Target, a glutaredoxin family protein from Planctomycetota: MNKVTFFTKDCCPLCESAWFVVERLRGRLPFDVEKIDITDPGNRRWYAMYCNDIPVIHLNGREVFRHRVSERRLRELIESAEGGA

Starting nanobody, numbered sequentially along the chain: QVQLVESGGGLVQAGGSLRLSCAASGFTSDNYHMHWYRQAPGKEREWVAAISTLSSRTHYADSVKGRFTISRDNAKNTVYLQMNSLKPEDTAVYYCNVNELSKSSRSKIYWGQGTQVTVSA

Predicted structure:
Amino acid sequence: MNKVTFFTKDCCPLCESAWFVVERLRGRLPFDVEKIDITDPGNRRWYAMYCNDIPVIHLNGREVFRHRVSERRLRELIESAEGGA
Amino acid sequence: QVQLVESGGGLVQAGGSLRLSCAASGFTSDNYHMHWYRQAPGKEREWVAAISTLSSRTHYADSVKGRFTISRDNAKNTVYLQMNSLKPEDTAVYYCNVNELSKSSRSKIYWGQGTQVTVSA
Repeated sequence: MNKVTFFTKDCCPLCESAWFVVERLRGRLPFDVEKIDITDPGNRRWYAMYCNDIPVIHLNGREVFRHRVSERRLRELIESAEGGA
Repeated sequence: QVQLVESGGGLVQAGGSLRLSCAASGFTSDNYHMHWYRQAPGKEREWVAAISTLSSRTHYADSVKGRFTISRDNAKNTVYLQMNSLKPEDTAVYYCNVNELSKSSRSKIYWGQGTQVTVSA
């Protein structure tokens, strides 16, 4: 099962827009989703890495988007990871 | 246990209106989006509309803009889809859907059973 990791924080309009795209795609294509709030105390490493670049999206541990996400491109990346099988 | 139950489907003539409901129970959070999808026979599932339960922001597919309105009753944890000016191409089974976050940040996806909407010419 492909895994999408979504790095975000509160009060981030770009994050809200990108998260919505991820949710909408998940209704059409199966994948697991993890949402990481980089401002949570346990996430200082992620905050240091991404605080100026959120939202950041990983697919299977690899960064594939920052700032904005394309639903079409995310779908293609996920389908390529599955369909290559 | 999250459960989603759709209702309000039926047969209606073109130009008519229907109001769909999606009743939700078993959530551990009040912060999620409730989505409507639809699927006609032989076609891929299509996203229709969504509403944020926290901010009440609404979103619509271009094919339904201006005709459909999504709303929420927070007291009943129920989302509504008001469908006006219905067209035969709106004929489909309509599903509500939620992506829920657990405390571990892992999101689970939930679907209702679906409700049939049939729009005759």

All structures and binding effects here are computed, not measured.

## Round 1: S107W

The S107W variant is predicted to bind less strongly. In the binder's CDR3, S107 hydrogen-bonds to target R26 and pairs backbone to backbone with target V33. Tryptophan rests against target W19 and V33 but makes none of these bonds, and the added nonpolar contact apparently cannot repay their loss. The starting design remains the parent.

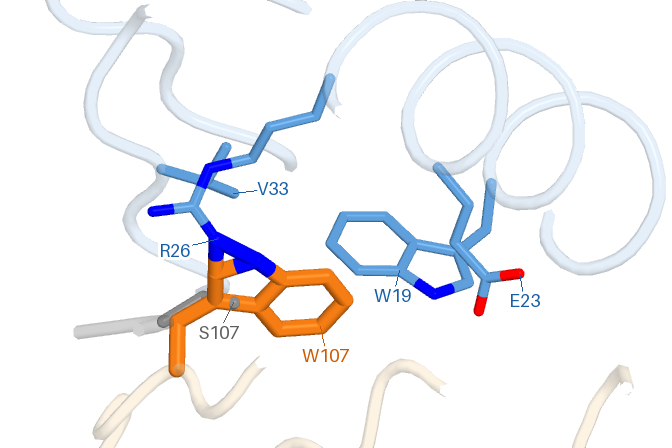
S107W beside target W19, E23, R26 and V33, with the old side chain gray, the new one orange and target residues blue. In every panel, a dashed line is a polar contact in that particular model; the description keeps to bonds found in a majority of the models.

## Round 2: H35L+S105W

According to the prediction, H35L+S105W makes the binder much worse at holding the target. In the parent, CDR1 residue H35 touches target F20, E23 and R24 and hydrogen-bonds to E23, while S105 in CDR3 pairs with the backbone of target K35. The variant has no reliable placement. Leucine cannot supply the bond to E23, but either replacement could be responsible, and both are dropped.

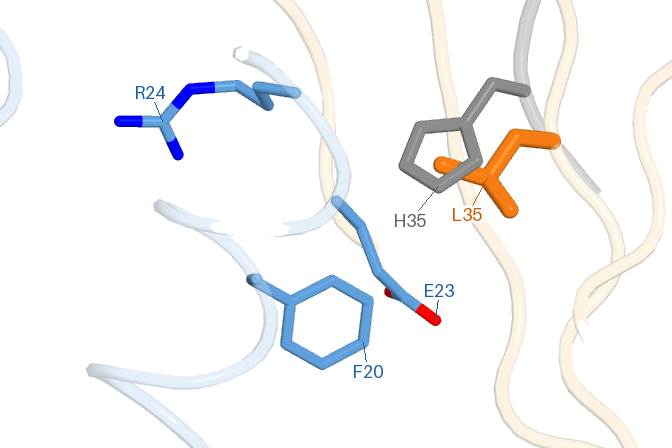
H35L with target F20, E23 and R24.

## Round 3: I109F

The I109F change seems to hurt predicted binding. I109, in CDR3, lies against target R26; phenylalanine keeps that contact and also reaches target G27. The contacts do not explain the decline, and the parent keeps isoleucine.

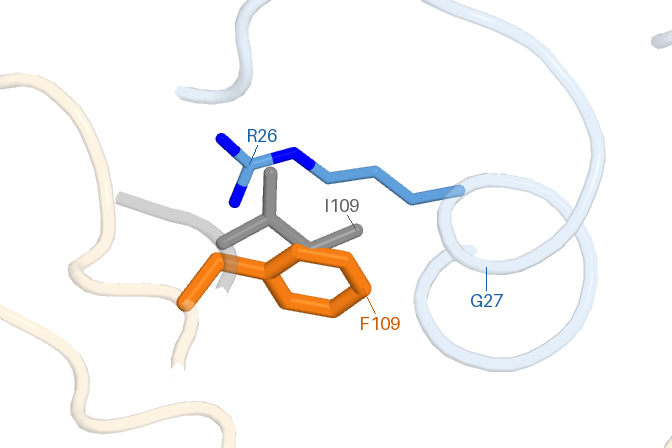
I109F next to target R26 and G27.

## Round 4: N99R

If N99R is engineered into this binder, the target is expected to find it a far looser partner. N99, in CDR3, sits against target E23 and hydrogen-bonds to target R26. The variant cannot be placed with confidence, perhaps because a long, positive side chain crowds and repels R26. It is discarded.

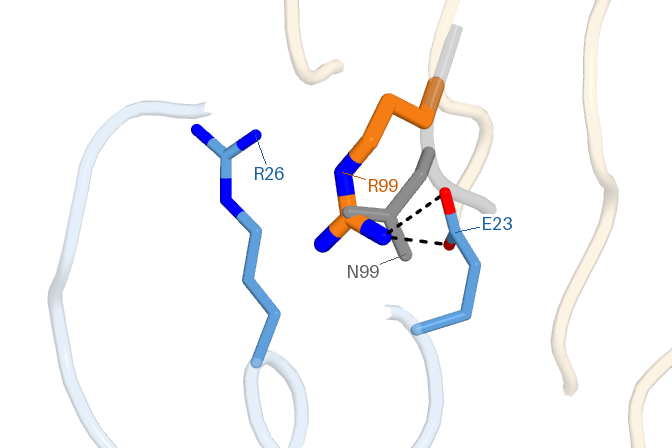
N99R with target E23 and R26.

## Round 5: N99I

Should N99I be adopted, the target is predicted to be held much more weakly. Again no dependable pose emerges. Isoleucine is uncharged and near asparagine in size, but its branched hydrocarbon cannot hydrogen-bond to target R26, which suggests that the amide itself matters. N99 stays.

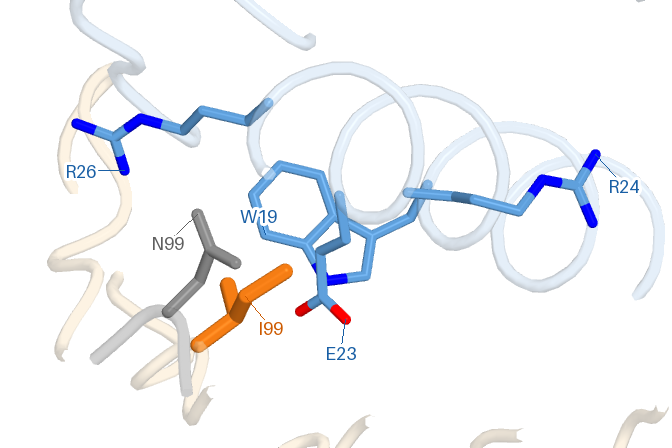
N99I laid onto the parent's pose, near target W19, E23, R24 and R26.

## Round 6: H33K

In the model, H33K renders the binder far less sticky toward the target. H33, in CDR1, contacts target F20 and E23 and hydrogen-bonds to the latter. Lysine could in principle pair with that glutamate, yet the variant finds no convincing pose. A long, flexible donor may fit here less well than a compact one. The parent is unchanged.

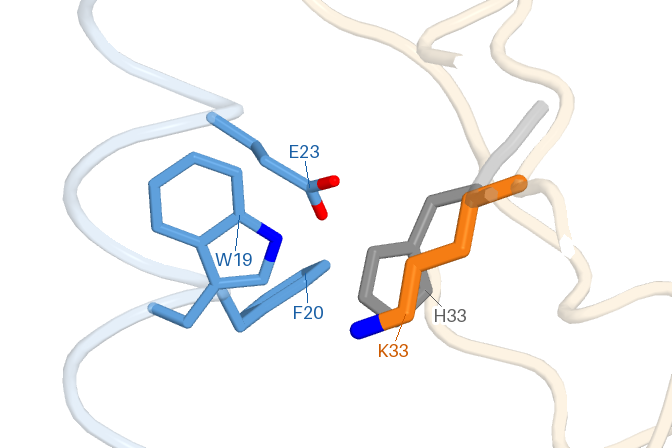
H33K beside target W19, F20 and E23.

## Round 7: N99F+S107F

The N99F+S107F variant is computed to bind less strongly. Both original CDR3 residues hydrogen-bond to target R26, and phenyl rings bring bulk with no polar group to take over that role. The pose is too uncertain to show new contacts, and the two effects cannot be separated. Neither replacement is kept.

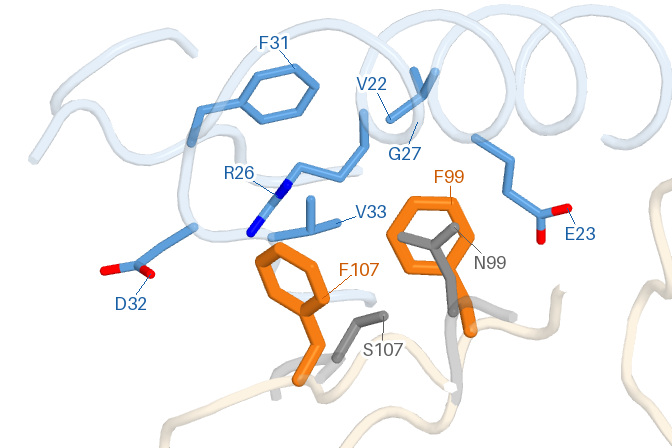
N99F+S107F among target residues including E23, R26, G27 and V33.

## Round 8: L54R

According to the prediction, L54R makes the binder better at holding the target. Neither leucine nor arginine at this CDR2 position touches the target consistently, so the contacts offer no explanation. The L54R variant becomes the parent.

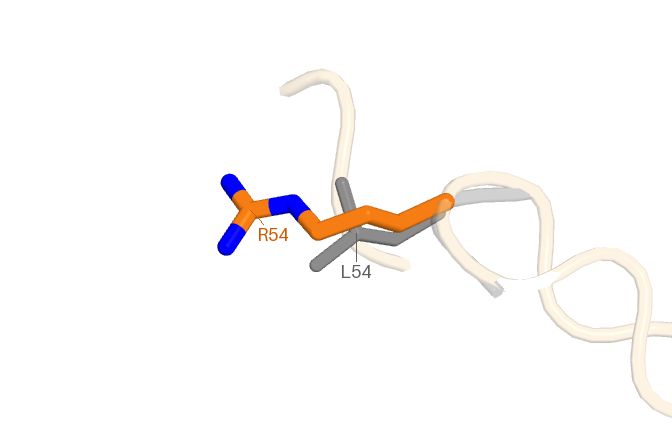
L54R with the old binder laid onto the new pose and no target residue close enough to draw.

## Round 9: H33N+S107T

The H33N+S107T change seems to help modelled binding. Binder N33 gives up contact with target F20 but retains the hydrogen bond to target E23. T107 preserves the bonds from its backbone to target R26 and V33 and, relative to this parent, adds side-chain hydrogen bonds to R26 and the V33 backbone, plus contact with target W19.

Elsewhere, binder Y37 gains a bond to the target E23 backbone, and binder L101 leaves W19. Both new side chains are small and polar, which plausibly suits this network, and they enter the parent together.

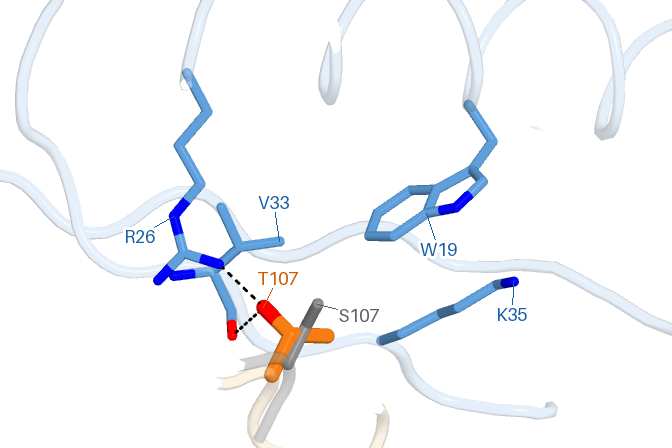
S107T with target W19, R26, V33 and K35.

## Round 10: S104G+I109L

With S104G+I109L built into CDR3, the target is expected to find the binder a tighter partner. S104 only grazes target E34, and glycine makes no lasting contact; L109 lies against target R26 as isoleucine does. Binder S105 now touches and hydrogen-bonds to E34, while binder R45 loses a backbone bond to target R28 and T107 loses target W19. Glycine's flexibility may let its neighbor settle, though neither replacement is tested alone. Both carry forward.

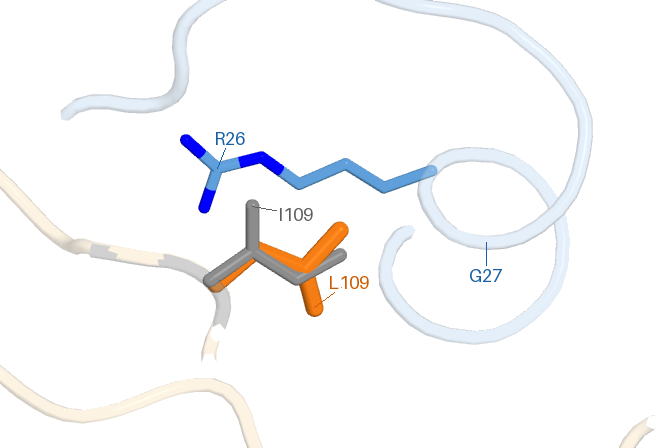
I109L beside target R26 and G27.

## Round 11: N99E+L109P

Should N99E+L109P be adopted, the predicted hold on the target is much weaker. E99 forms a salt bridge with target R26, P109 still touches that arginine, and binder R106 gains a salt bridge with target D32. However, binder H35 loses its packing against target E23, and T107 its side-chain bond to the target V33 backbone. The longer glutamate or the rigid proline may distort the fit by more than the charge pairs repay. The parent stands.

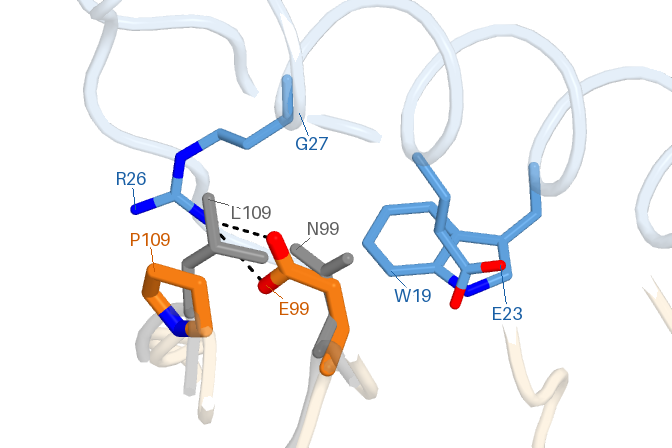
N99E+L109P with target W19, E23, R26 and G27.

## Round 12: H35R

As modelled, H35R leaves the binder far less sticky toward the target. The histidine ring fits against target F20, E23 and R24, whereas the arginine variant has no trustworthy pose. Although its charge complements E23, arginine may be too long for the site and too close to the positive R24. H35 is retained.

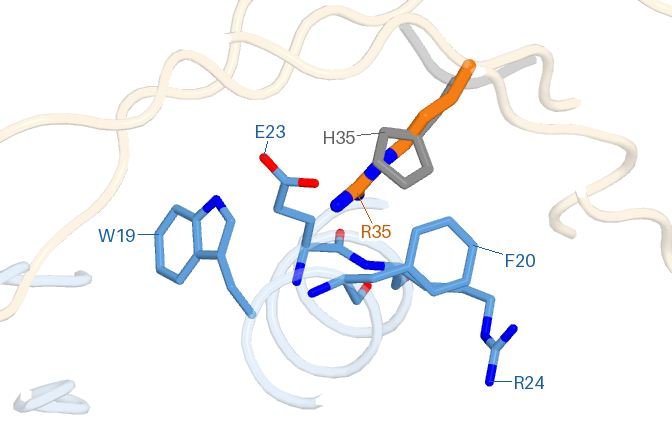
H35R laid onto the parent's pose, near target W19, F20, E23 and R24.

## Round 13: H35Y+L109Q

The H35Y+L109Q variant is predicted to bind much less strongly. Y35 reproduces the histidine's contacts, Q109 adds a hydrogen bond to the target R26 backbone, and other gains include a salt bridge from binder R57 to target E16. Against this, binder N33 no longer packs against target E23, binder Y37 loses its bond to the E23 backbone, and N99 loses its bond to R26. These central contacts may outweigh the additions. Both replacements are dropped.

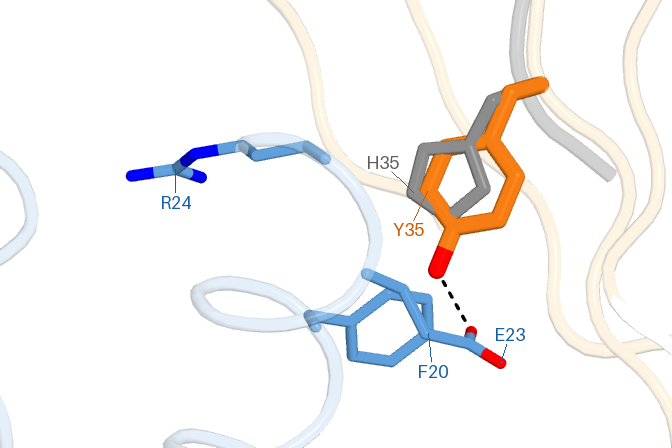
H35Y against target F20, E23 and R24.

## Round 14: T107S

According to the prediction, T107S makes the binder much worse at holding the target. Serine keeps the bonds to target R26 and the backbone pairing with target V33, but its hydroxyl no longer bonds to the V33 backbone. Binder S105 also loses its hydrogen bonds to target E34 and K35. New contacts from binder E44 to target R28 and binder L101 to K35 do not compensate.

This reversal isolates the value of threonine, whose methyl group probably orients the hydroxyl and steadies the loop. T107 stays.

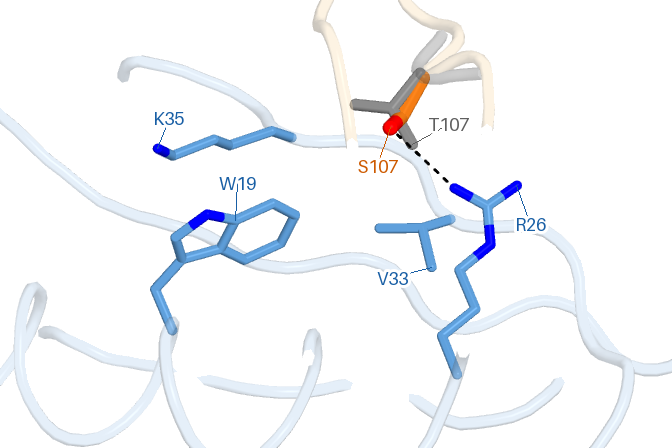
T107S with target W19, R26, V33 and K35.

## Round 15: N99D+T107L

The N99D+T107L change seems to hurt computed binding badly. Aspartate might be expected to suit target R26, but leucine removes the hydroxyl linking binder position 107 to R26 and target V33. With no reliable pose, the damage cannot be assigned to either replacement, and neither is kept.

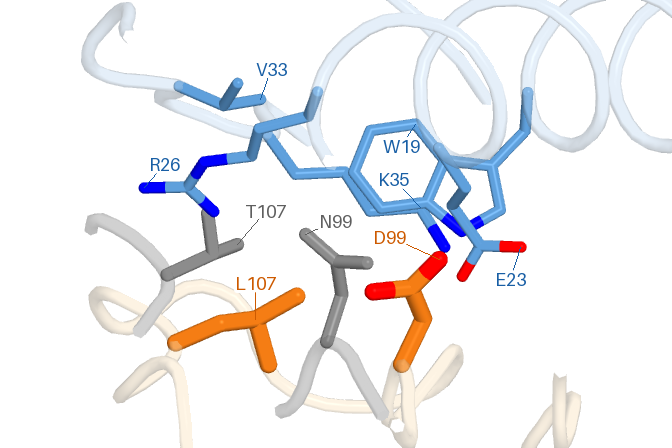
N99D+T107L laid onto the parent's pose, near target W19, E23, R26, V33 and K35.

## Round 16: H35V+H59N

If H35V+H59N is introduced, the target is expected to find the binder a far looser partner. Both histidines, H35 in CDR1 and H59 in CDR2, lie against target F20. The variant's placement is uncertain, but the smaller side chains plausibly cover that ring less well, and valine cannot hydrogen-bond to target E23. The parent keeps both histidines.

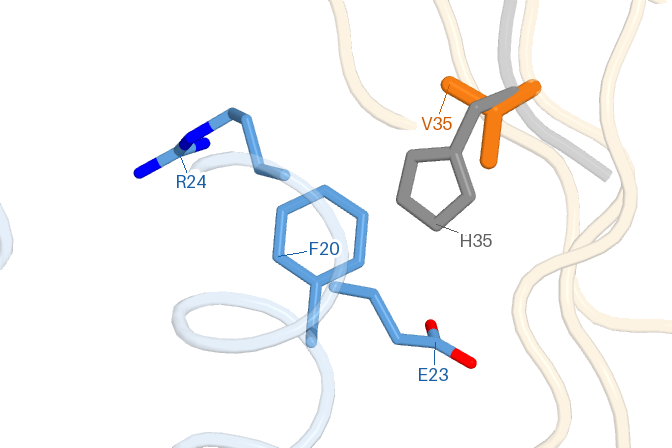
H35V laid onto the parent's pose, beside target F20, E23 and R24.

## Round 17: H35E+T107W

Should H35E+T107W be adopted, the target is predicted to be held far more weakly. No credible pose is found. Glutamate would put a negative charge beside target E23, and tryptophan lacks the hydroxyl that bonds to target R26 and V33. Either could account for the loss, and both are discarded.

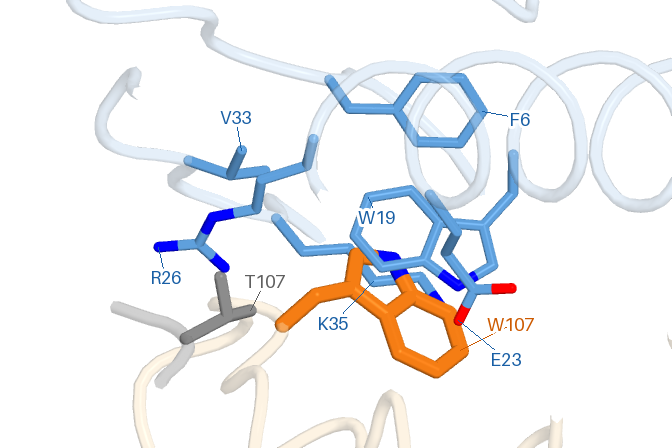
T107W laid onto the parent's pose, among target residues including W19, R26, V33 and K35.

## The best design and what the target favors

The best design carries H33N+L54R+S104G+S107T+I109L. It is predicted to bind far better than the starting nanobody, through a confidently modelled interface.

Its sequence: QVQLVESGGGLVQAGGSLRLSCAASGFTSDNYNMHWYRQAPGKEREWVAAISTRSSRTHYADSVKGRFTISRDNAKNTVYLQMNSLKPEDTAVYYCNVNELSKGSRTKLYWGQGTQVTVSA

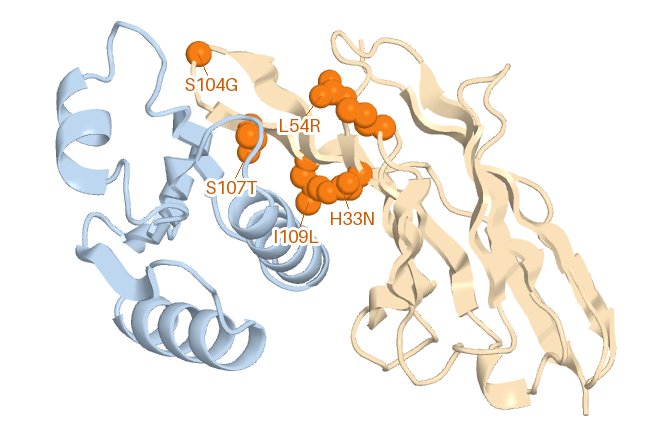
The whole final complex, with the target pale blue, the binder pale orange and side chains that differ from the start as orange spheres.

Against the target helix bearing F20, E23, R24 and R26, the predictions favor compact polar side chains. Binder N33 and H35 hydrogen-bond to E23, and N99 to R26; every variant that replaces H35 or N99 fares worse. Binder W47, A50 and H59 help cover F20, while framework residues Y37, R45 and W111 gather around target G27 and binder E44 pairs with target R75.

Along the target strand from V33 to K35, the predictions favor backbone pairing through binder S105 and T107, with threonine preferred over serine or bulky residues at 107. An aliphatic side chain at binder position 109 suits target R26, with L109 favored in combination with G104. Binder R54 helps without a steady contact.

The models argue against long positive side chains at binder positions 33, 35 and 99, aromatic rings at 107 and 109, and new salt bridges or packing gained at the expense of the hydrogen bonds to target E23, R26 and V33.